How can a small protein cover greasy side chains without stranding the charges and backbone groups around them? That is the problem posed by this site on a GAF domain-containing protein from a Planctomycetota bacterium, where strands bearing leucine, valine and tyrosine lie beside several arginines.

The target sequence, possibly one domain of the protein, is: MILQANLPTYHAVEQFVLSTLCEAERLDTGSTPMFAMPLTRSGQVCGLLFEIQGPRRLRKQAVWTPEENRILFYDASGRRYLEARLSQGPGVSELRQRLGASTNAA

The starting design, an 84-residue minibinder, is: MTREIKILLIYKDPDGDEYLKNFTVEVPEDADKATIKDKVREVFEDFVEKNPGITVEVSLGGNPGTTEEDEDAILEVFEEVQRR

Computed backbone of the complex, before any changes:
């Protein structure tokens, strides 16, 4: 399934991902923790992995690649069930700045 | 002392369905490339044996400290194992 989204800020991306991962499980976004982990290529951040942790060890993940302007959503078994194509989204440079000195410092 | 290398694998099964799988591999901090490849190979060979016919589309380093050498080791193993 493919949908379009306009997510001009990092916070908009976070809220969209949280709500989308929670919706299929009928989870409350206010009570479902979500974590983000940087994804790297050639020592540089290229995206984020988001993961929610729900009841009974439920885990669902989404992968955001700013250069491709899309977010891929995976169900609890790891199967992709949704692609969001971003009409607007933060760039990879903005993501790198937000995460601090993770670039070329290695 | 050890460090973790996190690998994000995106792959397709024989039916064309796409999946995400995370691996975490522990290596000595002073591990050379050959040692890194051995550790990654153990995990990936086991995965491929249990999931025959998969096609790997993307593999990404999963944390900020992943070096070019780590990435080279990971990519080399993925190529070697898929080609048998």
């Amino acid at each position: 399934m493919i949908l379009q989204a306009n997510l001009p800020t990092y916070h908009a991306v976070e809220q969209f991902v949280l709500s989308t991962l929670c919706e299929a499980e009928r989870l409350d976004t206010g009570s479902t923790p979500m974590f983000a982990m940087p994804l790297t290529r050639s020592g540089q951040v290229c995206g984020l992995l988001f993961e929610i942790q729900g009841p009974r060890r439920l885990r669902k993940q989404a992968v955001w690649t700013p250069e491709e302007n899309r977010i891929l959503f995976y169900d609890a078994s790891g199967r992709r069930y949704l692609e969001a194509r971003l009409s607007q989204g933060p760039g990879v440079s903005e993501l790198r700045q937000r995460l601090g000195a993770s670039t070329n410092a290695a | 002392m050890t460090r973790e290398i996190k690998i994000l694998l995106i792959y397709k099964d024989p039916d064309g369905d796409e999946y995400l799988k995370n691996f975490t591999v522990e290596v000595p901090e002073d591990a050379d490339k050959a040692t890194i490849k051995d550790k990654v190979r153990e995990v990936f060979e086991d995965f491929v044996e249990k999931n025959p016919g998969i096609t790997v589309e993307v593999s990404l380093g999963g944390n900020p400290g992943t070096t070019e050498e780590d990435e080279d080791a990971i990519l080399e193993v993925f190529e070697e194992v898929q080609r048998r």

Nothing here is measured: the structures are predicted, and each mutation's effect is inferred from a computed score for the interface. Each step mutates the parent, the best design so far. Residues belong to the binder unless marked as the target's.

Q: What happens with L20F in strand 2 and N63W in strand 3?

A: The pair is far inferior by the score. F20 trades leucine's contact with target V63 for target L49, and nearby N22 loses its hydrogen bond to target Q61. W63 reaches target M37 but gives up a backbone hydrogen bond to target T40. Either ring may be too bulky.

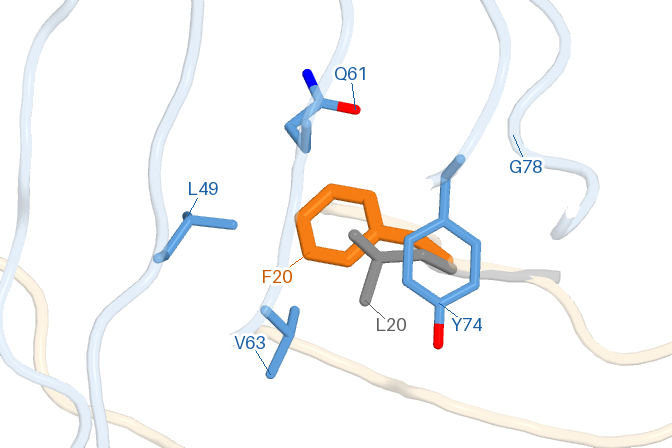
L20F near target Q61, V63 and Y74, with the old side chain gray, the new one orange and target residues blue. In every panel, a dashed line is a polar contact in that particular model; the text goes by what most predictions agree on, which may be fewer bonds.

Q: How do E18R in strand 2 and G62N in strand 3 fare?

A: They score far below the parent. E18 pairs its backbone with target R80, forms a salt bridge to it and hydrogen-bonds to target Y74, while G62 grazes target residues 37 to 40. The variant cannot be placed reliably. Arginine facing arginine could repel, though G62N may contribute.

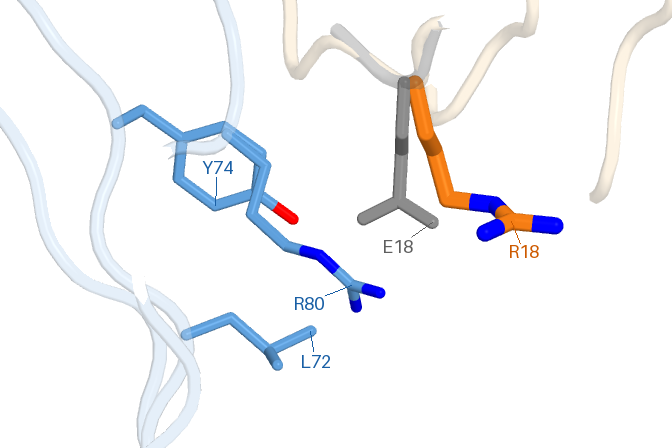
E18R laid onto the parent's pose, near target L72, Y74 and R80.

Q: What about L8F in strand 1 with E68D in helix 2?

A: The score is about level, so the parent stays. F8 keeps leucine's contacts with target L39 and L49 and adds target M37. The shorter D68 leaves target S42 and only brushes target G43. The extra hydrophobic contact brings no net gain in this pairing.

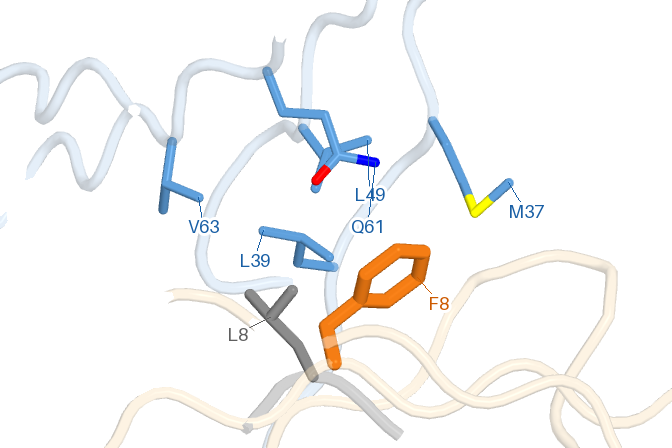
L8F near target M37, L39 and L49.

Q: Does I10L, in strand 1, make a difference?

A: It is superior by the score and becomes the parent. I10 only skims target Y74, and L10 skims target L72 and R80 as well. Moving the side chain's branch outward may improve the fit, but such faint contacts explain little.

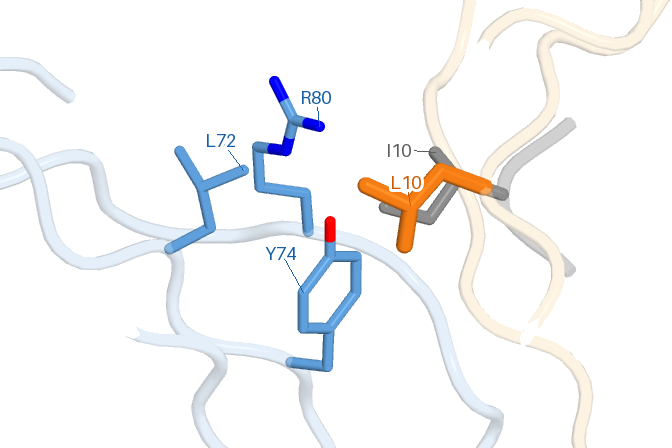
I10L near target L72, Y74 and R80.

Q: What follows from L20Q with E71Q in helix 2?

A: The result is inferior by the score. Q20 hydrogen-bonds to target Q61, but N22's bond to that residue disappears, along with leucine's contact with target V63. Q71 keeps a hydrogen bond to target T40 while losing hold of target R41 and S42. A polar group at 20 or the lost charge at 71 could be responsible.

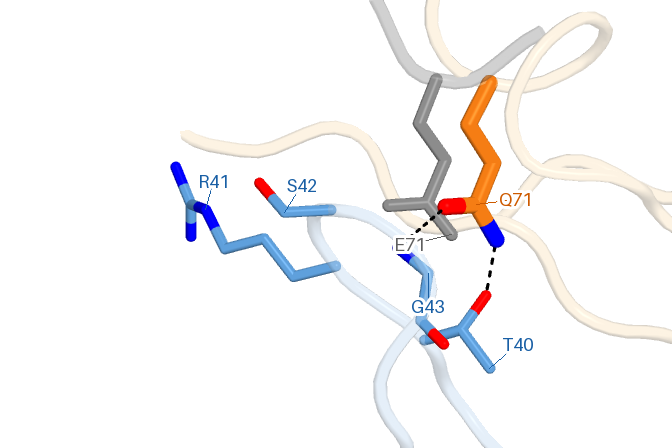
E71Q near target T40, R41, S42 and G43.

Q: How does E18H do alongside the loop mutation T66S?

A: By the score it is far inferior, and its position on the target is uncertain. T66 has only a glancing contact with target T40. The likelier cause is histidine, which cannot replace glutamate's salt bridge to target R80.

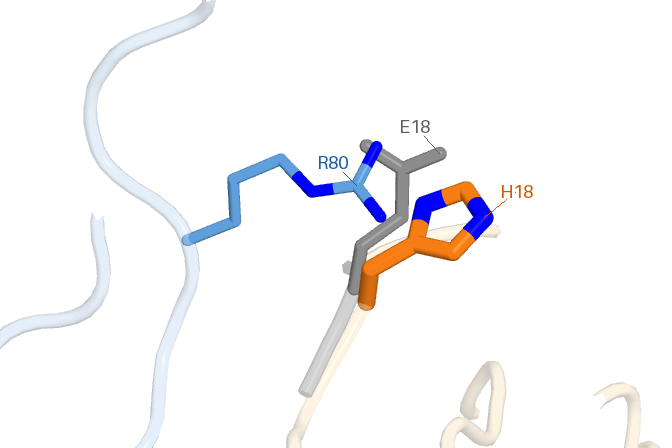
E18H laid onto the parent's pose, beside target R80.

Q: What do D17R and L20I, both in strand 2, do?

A: Together they are superior by the score, and both are kept. I20 retains the backbone hydrogen bond to target G78 and contacts with target Q61 and Y74, and now packs against that glycine instead of target V63. Its branched shape may suit a strand. R17 gives up a salt bridge to target R79 and lies against it despite their like charges. That bridge appears dispensable, but neither mutation can be credited alone.

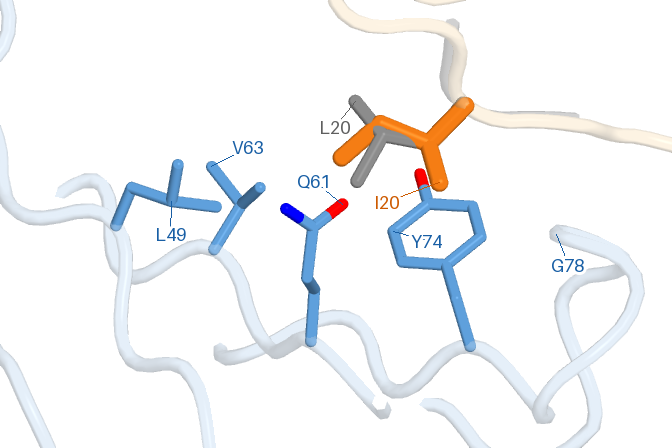
L20I near target Q61, V63, Y74 and G78.

Q: And L10F with E18W?

A: This variant is greatly inferior by the score, with no dependable placement. L10 and E18 both lie near target R80, so two rings may crowd that spot, and tryptophan also removes the negative charge.

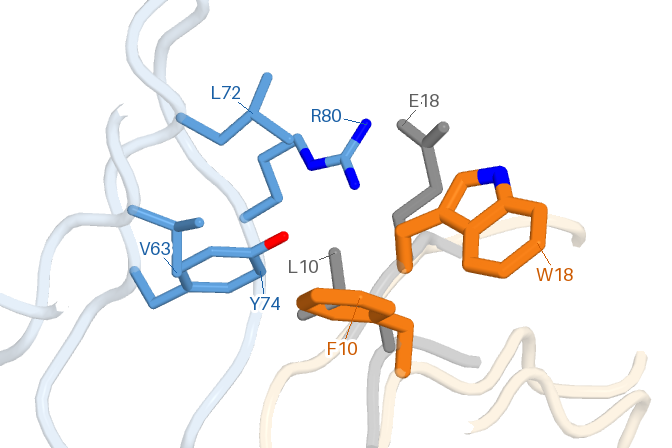
E18W and L10F laid onto the parent's pose, near target V63, L72, Y74 and R80.

Q: What does E18L do alone?

A: The score falls far below the parent's, and the model finds no convincing arrangement. Leucine could still pair its backbone with target R80 and pack against it, but cannot form the salt bridge. This isolates position 18 and suggests that the carboxylate is what matters.

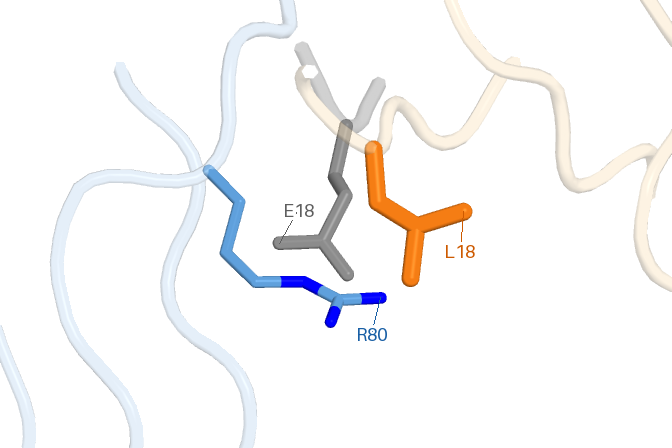
E18L laid onto the parent's pose, beside target R80.

Q: How does L60V in strand 3 combine with E71Q?

A: The combination is inferior by the score. The smaller V60 keeps target L39 but no longer reaches target R41. Q71 also leaves that arginine, bonding to target T40 and G43 instead of target S42, and N63 loses its backbone pairing with target P38. Uncovering the arginine from two sides may be the cost.

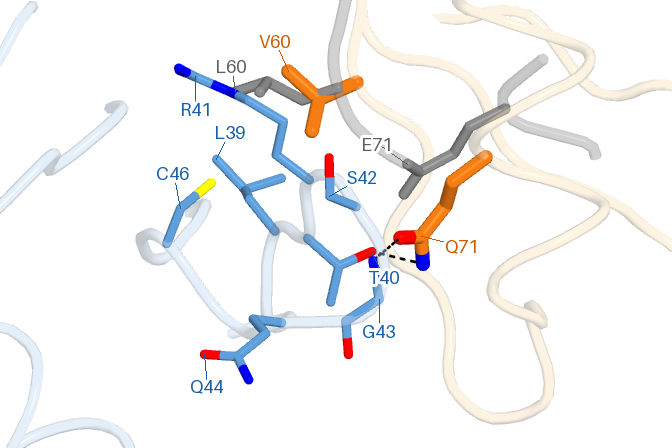
E71Q and L60V near target L39, T40, R41, S42 and G43.

Q: What comes of L60F with L75E in helix 2?

A: The score rates this pair superior, and it becomes the parent. F60 keeps target L39 and R41 and extends to target C46 and T65, plausibly filling space that leucine leaves open. L75 has no steady contact, whereas E75 brings a negative charge just within reach of target R41. V58 and S59 also engage that arginine, and L10 settles against target Y74. Either mutation may contribute.

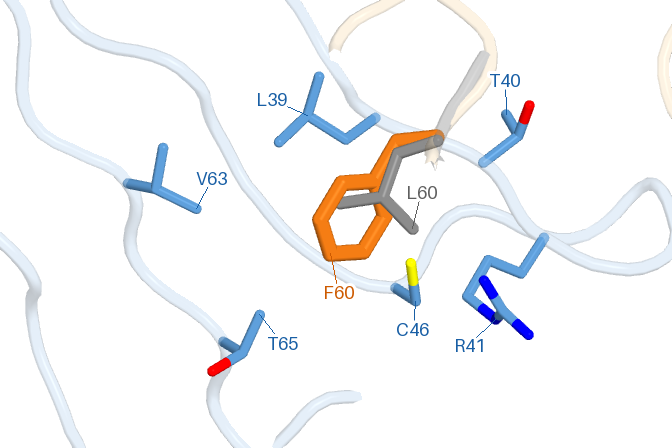
L60F near target L39, R41, C46 and T65.

Q: What is the effect of E18L with E68P?

A: It is far inferior by the score, and the binder's placement is doubtful. E68 rests against target S42 and G43 in the parent. Proline can disturb a helix, but losing the bridge to target R80 could account for the whole drop.

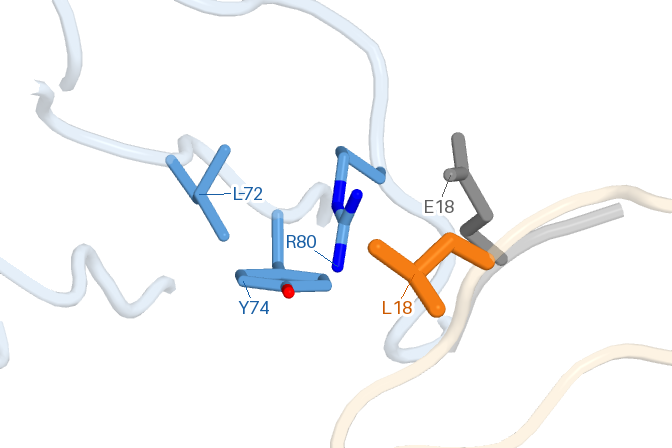
E18L laid onto the parent's pose, near target L72, Y74 and R80.

Q: And E18L with G62E?

A: Again the design is far inferior by the score and lacks a reliable pose. G62 lightly touches target M37 and P38. A glutamate there evidently does not make up for the one removed from beside target R80.

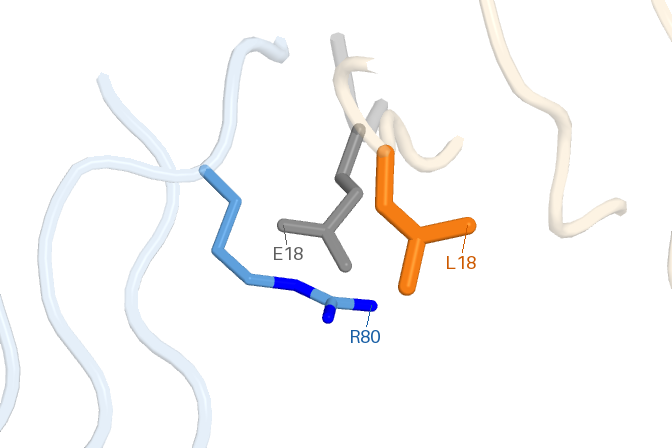
E18L laid onto the parent's pose, next to target R80.

Q: How does E18L alone fare in the current parent?

A: It remains far inferior by the score, with no trustworthy placement. Even with F60 and E75 present, the modelled interface seems to depend on the charge pair with target R80.

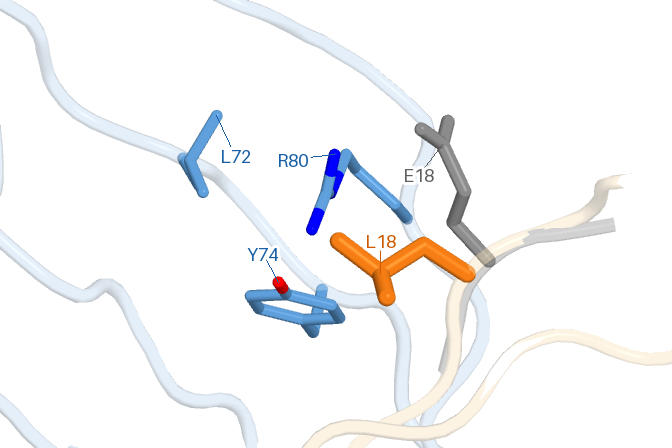
E18L laid onto the parent's pose, with target L72, Y74 and R80.

Q: What about K33D in helix 1 and S59Y in strand 3?

A: The score barely moves, and neither is kept. Position 33 makes no steady contact in either form. Y59 replaces a backbone hydrogen bond to target R41 with packing against target L39, R41, C46 and T65, while F60 loses target L39. E57 switches its salt bridge from target R80 to target R41. Contacts seem redistributed more than gained.

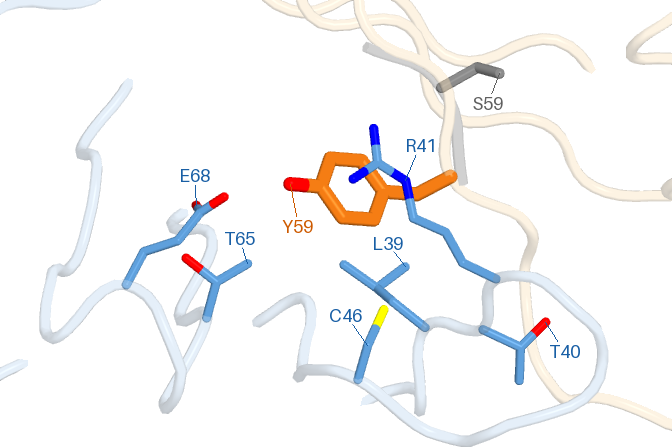
S59Y near target L39, R41, C46 and T65.

Q: What happens when E18L accompanies G61I in strand 3?

A: The score marks it far inferior, and no clear pose emerges. G61 hydrogen-bonds to target T40 through its backbone, which a branched side chain might hinder. With the bridge to target R80 also gone, isoleucine's own effect is unknown.

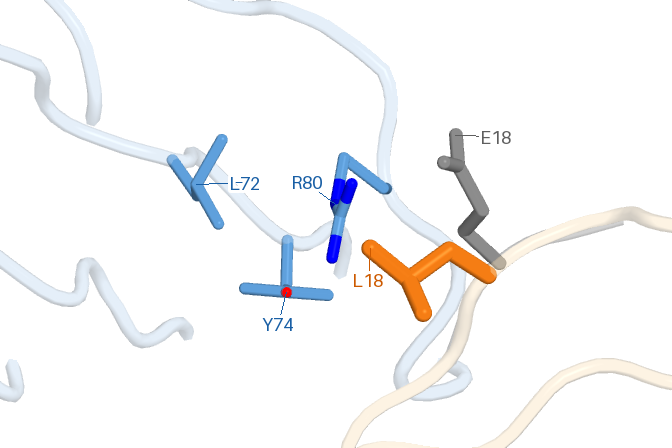
E18L laid onto the parent's pose, close to target L72, Y74 and R80.

Q: How do I20Y and E71V perform?

A: They are inferior by a wide margin in the score. Like phenylalanine earlier, Y20 reaches target L49, and N22 loses its bond to target Q61. Valine cannot make E71's hydrogen bonds to target T40, S42 and G43, and N63 detaches from target P38. Both crowding and lost polar contacts may count.

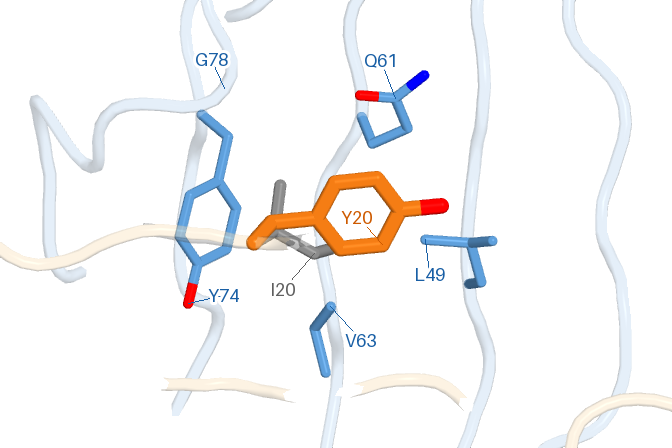
I20Y near target L49, Q61, Y74 and G78.

Q: What results from R17W with E71Y?

A: The variant is inferior by the score. W17 still lies against target R79, now without charge repulsion. Y71 packs against and hydrogen-bonds to target R41 but drops the bonds to target T40, S42 and G43. Losing that network is a plausible cause, though tryptophan may share the blame.

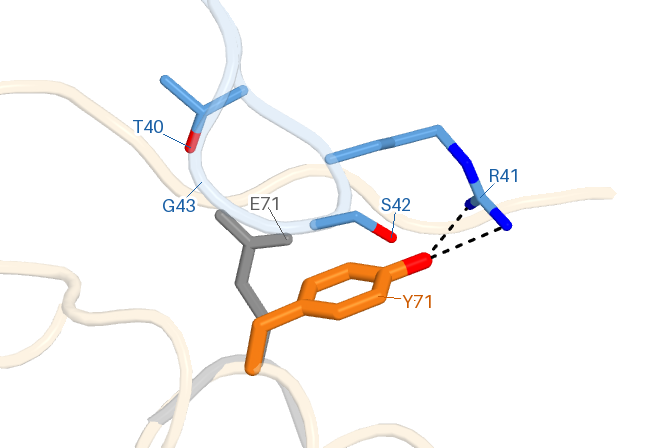
E71Y near target T40, R41, S42 and G43.

Q: What does E68P do on its own?

A: It roughly ties by the score, and the parent stands. P68 keeps contact with target G43 and loses target S42. This position seems tolerant, which points to E18L as the cause of their earlier joint decline.

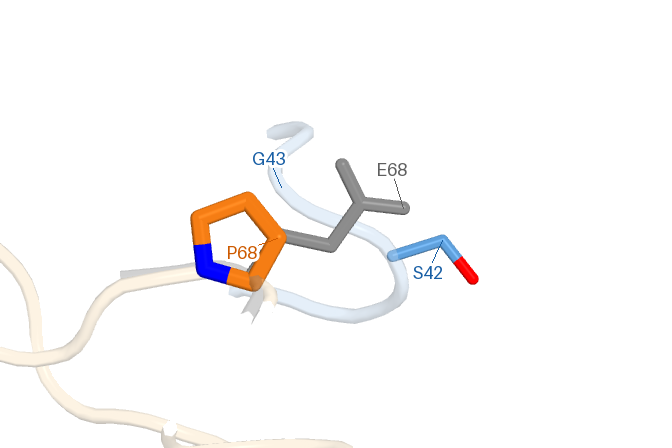
E68P near target S42 and G43.

The best design carries I10L, D17R, L20I, L60F and L75E. It is far superior to the start by the score, and its interface is confidently predicted.

Its sequence is: MTREIKILLLYKDPDGREYIKNFTVEVPEDADKATIKDKVREVFEDFVEKNPGITVEVSFGGNPGTTEEDEDAIEEVFEEVQRR

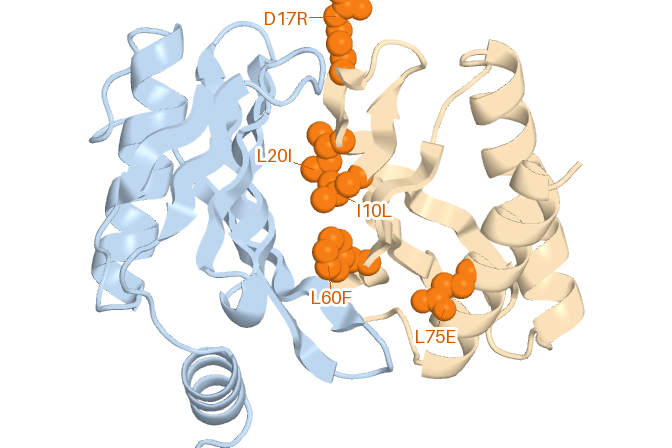
The final complex, with the target pale blue, the binder pale orange and side chains that differ from the start as orange spheres.

The predictions favor a binder that pairs backbones along two stretches: positions 18 and 20 with target R80 and G78, and 61 and 63 with target T40 and P38. The clearest side-chain preference is glutamate at 18, facing target R80; every replacement tried scores far lower. Between these stretches they favor hydrophobic packing, with leucine at 10 near target Y74 and leucine or phenylalanine at 8 against target L39 and L49.

On evidence from paired mutations, they also favor a compact aliphatic residue at 20, phenylalanine at 60 beside target R41 and C46, and glutamate at 71 bonding to the target's 40 to 43 stretch. Position 68 is forgiving, and 17 need not be acidic. What they suggest avoiding is losing the charge at 18 or 71, placing a ring or polar group at 20, and shrinking the side chain at 60.